Nanobody variants against a bacterial PPC domain-containing protein

The binder covers a surface built from several strands, one side of a helix and nearby loops on its target, a bacterial PPC domain-containing protein. In the starting model, CDR3 lies against the strands, while CDR1 and CDR2 reach the helix and its surroundings. All structures and binding changes here are computed, and none is confirmed by measurement.

Target sequence: MLNYEFKKIKDTYILRLNKGAEIIQSIKDFCNENNIKTGTVQGIGAVNSATFGFFNPENKKYQERTFSDPREITSLLGNITTKNGEIYLHLHMNTSGADYNTIGGHLISATISLTGEIFITQIDTAIERFHDENTGLNLFKF

Starting nanobody: QVQLVESGGGLVQAEGSLRLSCLVSGDLLRLYTTGWYRQAPGKQREFVARINTRDKTEYADSVRGRFTISKDNSKKTLYLQMGSLQPEDTAVYYCRLEIHWSYWGQGTQVTVSS

Computed backbone of the complex, before any changes:
Amino acid sequence: MLNYEFKKIKDTYILRLNKGAEIIQSIKDFCNENNIKTGTVQGIGAVNSATFGFFNPENKKYQERTFSDPREITSLLGNITTKNGEIYLHLHMNTSGADYNTIGGHLISATISLTGEIFITQIDTAIERFHDENTGLNLFKF
Amino acid sequence: QVQLVESGGGLVQAEGSLRLSCLVSGDLLRLYTTGWYRQAPGKQREFVARINTRDKTEYADSVRGRFTISKDNSKKTLYLQMGSLQPEDTAVYYCRLEIHWSYWGQGTQVTVSS
């Protein structure tokens, strides 16, 4: 079973991520198979495992937390660029659980529990990333 | 917590070999590019090798042909096989996991004596 199915309309791809698909791997695989090197990502869906990160800019330290309860994806947003010529995803996600509390952050990994409904818009340009020592982040290179 | 734990460093004579390991938590080797960097005393940290999620590898010119990066997703371990070691390879070797920021291990010392 494929992790996803899709339809392409001009520069826009409409994806359905299937149950059990891991979001980061699925979108990276999709972009490689369809030669999408720059674009936008937006979507909603449901997950039963999600790991979020937070980067503290003052001390350049990271923290992360994994949630394993069923959650609605209320937003999945980000972009597709390249670094060292390879697909580079930068995605943030918000979720709500059974208590309707919202938890989110930088998306490190997440597994689709029911469906993921994702639009990807390809942008006809090249944007690379570079590591910036000042911020500790991989920034857009213009 | 994301953790990177390096091991396998030590003292070795020139022309010798070492194998470095980096245990990566959270099944993250499958999802993100990882690599090895090194820092000699008084120098900036420099790139050594990287491997992406499709097993494409890249090496610094100074180590190409002598070092081999590999990984085993099931063991959650990144490897650096170092051969034909020279005193210039003496450094602290760091494992790197690249998400949007980098996670770094604490490093493992490699010392190559002449």

Numbering is sequential along each chain and follows no antibody scheme. Mutations always refer to the binder, and each variant is made from and compared with the working design, the best so far.

1. N52Q lengthens a CDR2 asparagine that hydrogen-bonds to target E86. Predicted association is favored over the starting design, and the mutation is kept. Q52 rests against E86 and hydrogen-bonds to the backbone of target N84, probably thanks to its longer reach. Binder T33 and T53 also gain hydrogen bonds to E86, while binder K56 loses its salt bridge there.

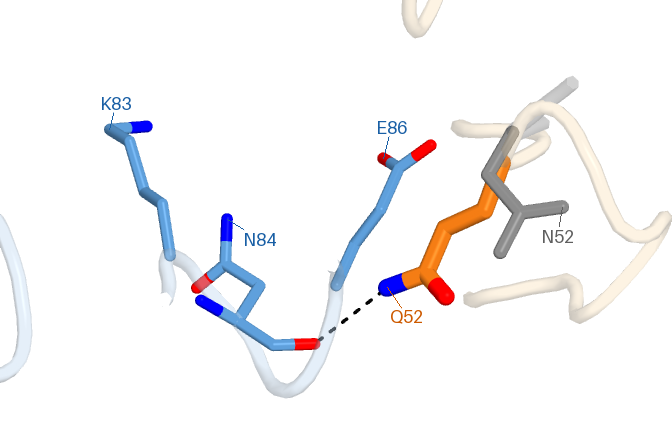
N52Q near target K83, N84 and E86, with the old side chain gray, the new one orange and target residues blue. Each close-up shows one of several predicted models, with close polar atoms joined by dashes; the text goes by what most predictions agree on, which may be fewer bonds.

2. E98D and Y103R alter CDR3, where E98 forms a salt bridge with target K83, and Y103 lies against target Y62 and E64, hydrogen-bonding to the latter. The computed consequence for complex formation is a gain, and both are kept. D98 retains the bridge and adds a hydrogen bond to target N138, while R103 preserves the packing and forms a salt bridge with E64. Either change could account for the gain.

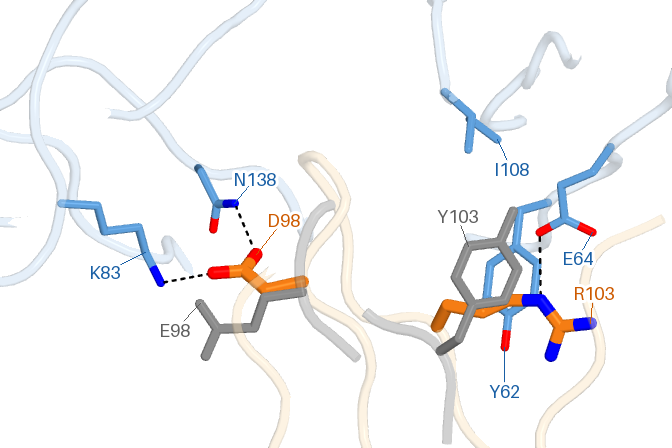
E98D and Y103R with target Y62, E64, K83 and N138.

3. R30S and T33S shrink CDR1 residues: R30 grazes target Q25, and T33 hydrogen-bonds to target E86. The prediction is that binding is essentially unchanged, so the working design stays. Both serines make only marginal contact, suggesting that the T33 hydrogen bond is dispensable.

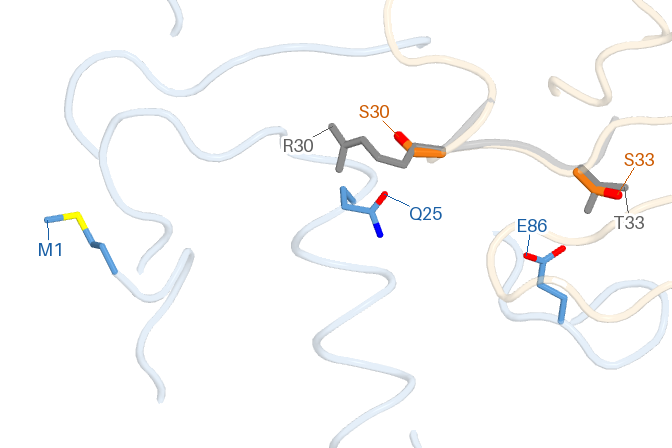
R30S and T33S with target Q25 and E86.

4. Y32Q, T33Y and D98H span CDR1 and CDR3. Y32 lies against target I108 and hydrogen-bonds to its backbone, T33 bonds to target E86, and D98 engages target K83 and N138. With these mutations, modelled binding appears greatly diminished, and they are dropped. The model cannot place the binder reliably, so the new contacts are unknown. A lost ring, crowding or a lost charge could each contribute.

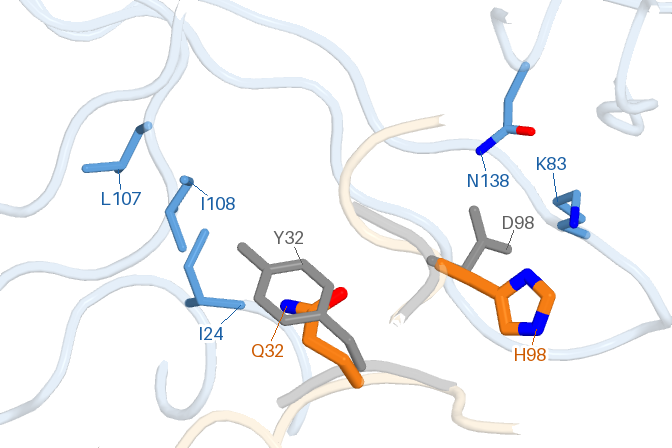
Y32Q and D98H laid onto the working design's pose, near target I24, K83, I108 and N138.

5. Consider I99S, at a CDR3 residue that packs against target I108 and makes a backbone hydrogen bond to target H106. Predicted affinity is sharply lowered, and I99 stays. The serine's backbone bonds to target Y88 and N138 instead, and the I108 contact disappears. New polar contacts apparently cannot replace that hydrophobic packing.

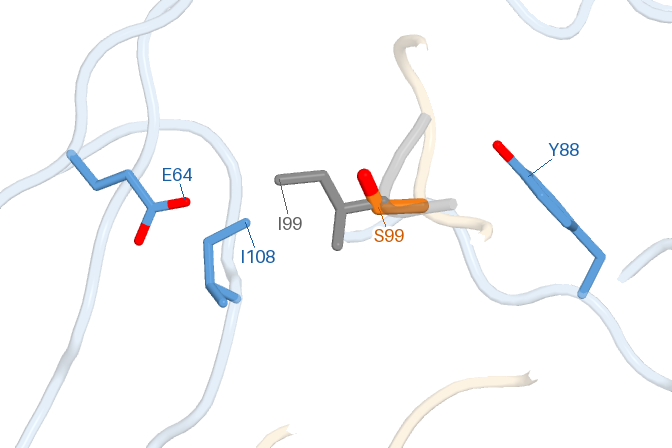
I99S with target E64, Y88 and I108.

6. W101N replaces the CDR3 tryptophan nestled among target G53, F54, F55, Y62, H106 and L137. As modelled, this is a loss for binding, and it is not kept. Asparagine reaches only F55 and Y62, and is probably too small and polar for this broad, largely aromatic patch.

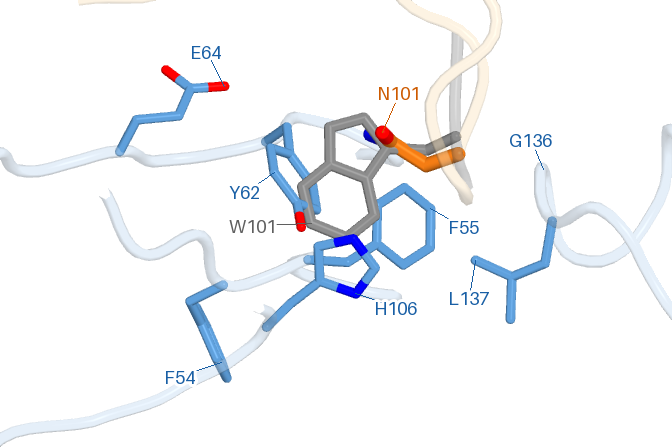
W101N with target F54, F55, Y62, H106 and L137.

7. D98L removes the CDR3 carboxylate that pairs with target K83 and hydrogen-bonds to target N138. Predicted association is strongly disfavored relative to the working design, which stays. Leucine only brushes those residues. It resembles aspartate in shape but can form neither interaction, which points to a need for the acidic group.

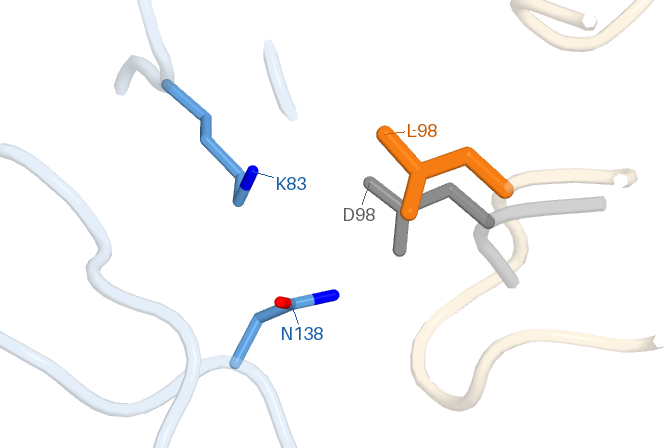
D98L with target K83 and N138.

8. L31F, D98S and I99T come together. In CDR1, L31 sits against target E22, I24 and Q25; in CDR3, D98 pairs with target K83 and I99 meets target I108. The computed consequence is a large loss, and the set is discarded. No dependable bound arrangement emerges. Variants 5 and 7 make the CDR3 changes plausible causes, but the effect of L31F cannot be separated.

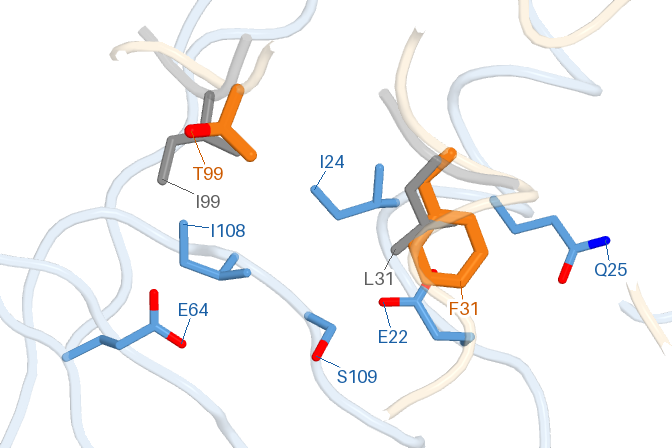
L31F and I99T with target E22, I24, Q25 and I108.

9. T33S in CDR1 accompanies R96D and S102H in CDR3. T33 hydrogen-bonds to target E86, R96 holds a positive charge near target K83, and S102 skims target Y62, H131 and G136. The expectation is stronger binding, and all three enter the working design. H102 packs against and hydrogen-bonds to target H131, D96 has no stable contact, and S33 only grazes E86. Since T33S looks neutral in variant 3, the gain probably comes from the histidine contact, relief of charge repulsion, or both.

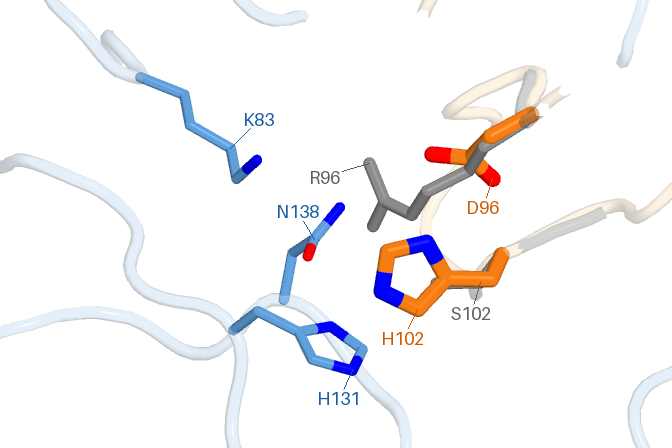
R96D and S102H with target K83, H131 and N138.

10. R30S and E58D change a CDR1 residue that brushes target Q25 and a CDR2 residue with no lasting target contact. In their presence, predicted binding appears unaffected, and neither is kept. S30 and D58 remain just as peripheral, which likely explains the result.

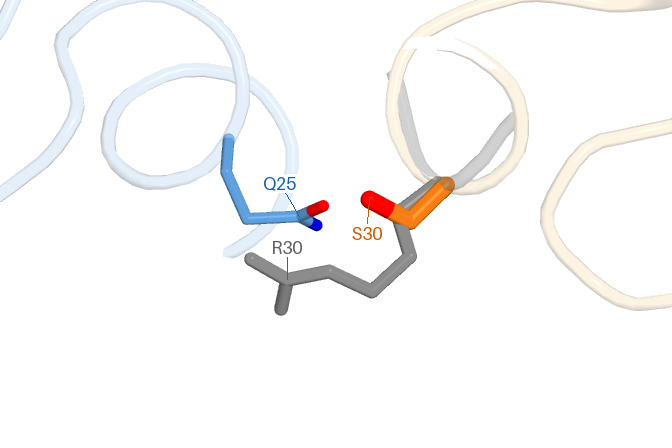
R30S beside target Q25.

11. Consider R103E, which reverses the charge of the CDR3 residue lying against target Y62 and paired with target E64. Computed affinity is greatly lowered, so R103 stays. Glutamate still touches Y62 but loses the salt bridge and probably repels E64. Nearby, binder W101 loses contact with target F54.

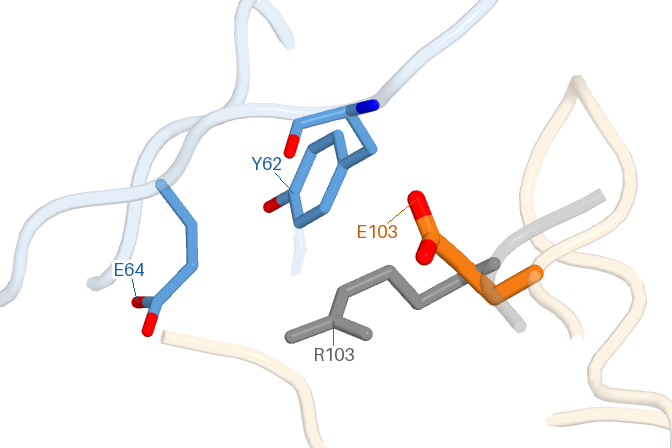
R103E with target Y62 and E64.

12. R30S and D55G trim the CDR1 arginine skimming target Q25 and a CDR2 aspartate without a persistent target partner. By prediction, this is a non-event for binding, and the working design stands. Neither replacement gains a contact, so these side chains seem to contribute little.

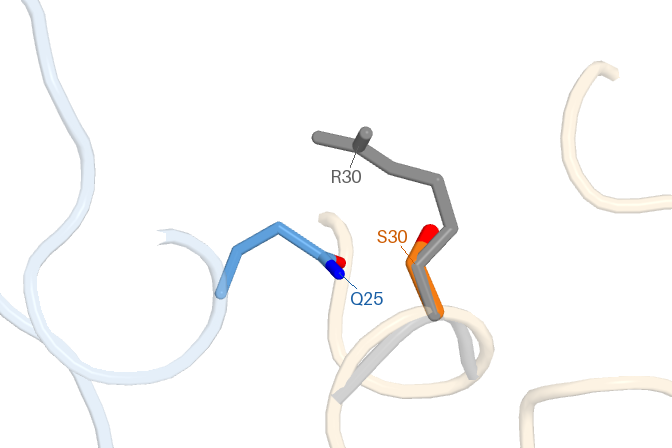
R30S with target Q25.

13. R54Y replaces a CDR2 arginine resting on target N32. Modelled association is on par with the working design, which is retained. Tyrosine keeps the N32 contact, hydrogen-bonds to target D29, and meets target E86 through packing and a backbone hydrogen bond. The contacts do not explain why these additions bring no gain.

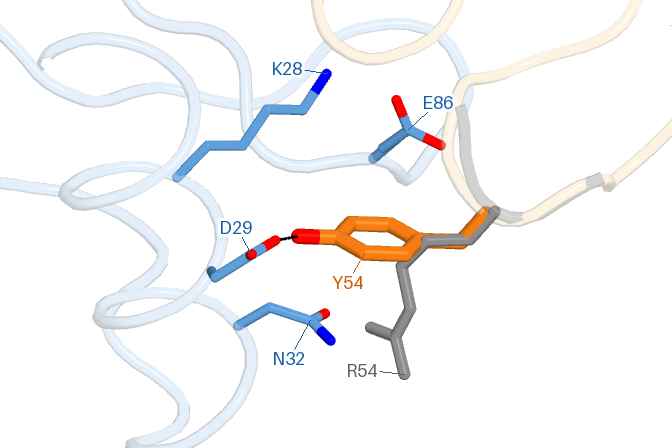
R54Y with target K28, D29, N32 and E86.

14. R30S alone shortens the CDR1 arginine that lightly touches target Q25. The computed consequence is no appreciable difference, and R30 stays. Serine makes equally faint contact, supporting the view that this position lies at the rim of the interface.

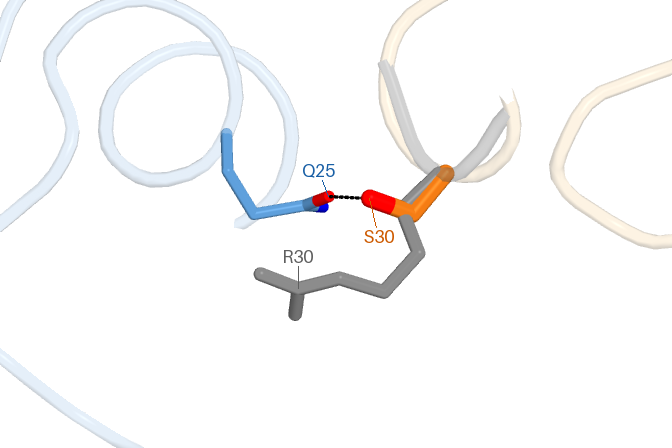
R30S next to target Q25.

15. L31I, H100T and W101F alter CDR1 and CDR3. L31 contacts target E22, I24 and Q25, and W101 covers the aromatic patch. H100 hydrogen-bonds to target Y88 and sits among target H90, H106, L137 and N138. The prediction is much weaker binding, and none is carried forward. I31 loses Q25, T100 retains polar contacts but stops packing against L137 and N138, and F101 reaches only target F55 and Y62. Reduced packing is the likely cause, though no single mutation can be blamed.

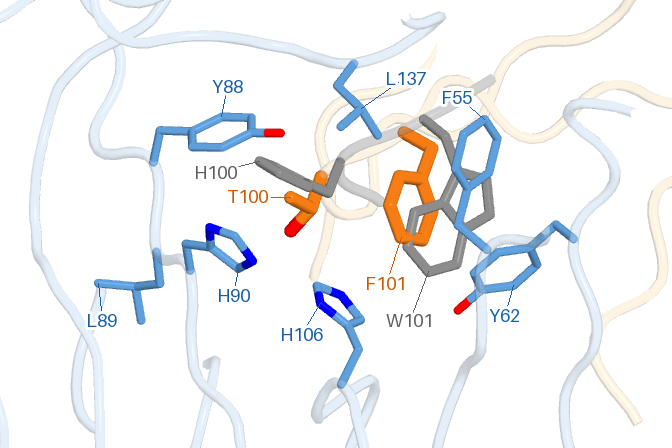
H100T and W101F with target F55, Y62, Y88, H90, H106 and L137.

16. L31G, Y32F and R103Y change the CDR1 leucine against target E22, I24 and Q25, the neighboring tyrosine bonded to the backbone of target I108, and the CDR3 arginine paired with target E64. With them, predicted binding appears severely diminished, and they are dropped. G31 keeps only a backbone hydrogen bond to target K28, F32 meets I24 and I108 without the hydrogen bond, and Y103 touches only target Y62. Lost packing and lost polar interactions may both contribute.

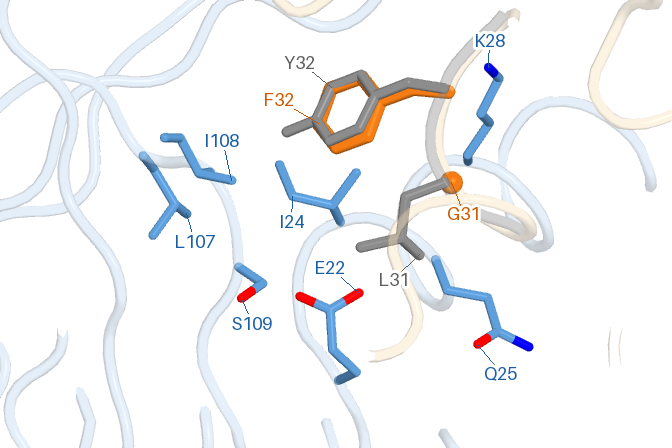
L31G and Y32F with target E22, I24, Q25, K28 and I108.

The best design overall is variant 9, which carries T33S, N52Q, R96D, E98D, S102H and Y103R. It is predicted to bind far better than the starting nanobody, and its interface is modelled with confidence.

Final sequence: QVQLVESGGGLVQAEGSLRLSCLVSGDLLRLYSTGWYRQAPGKQREFVARIQTRDKTEYADSVRGRFTISKDNSKKTLYLQMGSLQPEDTAVYYCDLDIHWHRWGQGTQVTVSS

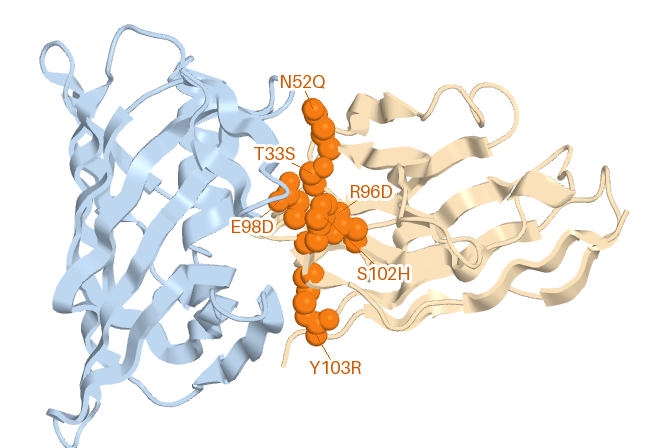
The final complex, with the target pale blue, the binder pale orange and side chains that differ from the start as orange spheres.

The predictions favor an interface carried mainly by CDR3. Its core wants a hydrophobic side chain at binder position 99 against target I108, and tryptophan at 101 across the patch around target F55 and Y62. Complementary charges flank this core: aspartate at 98 for target K83 and N138, and arginine at 103 for target E64. In CDR2, glutamine at 52 is favored, reaching target N84 and E86. Evidence from combined mutations alone also supports binder L31, Y32, H100 and H102, and removing the positive charge at 96.

Binder positions 30, 54, 55 and 58 tolerate the substitutions tried without predicted benefit, and 33 accepts serine. The changes to avoid, by these predictions, are small polar residues at 99 or 101, loss of the acid at 98, and a negative charge at 103.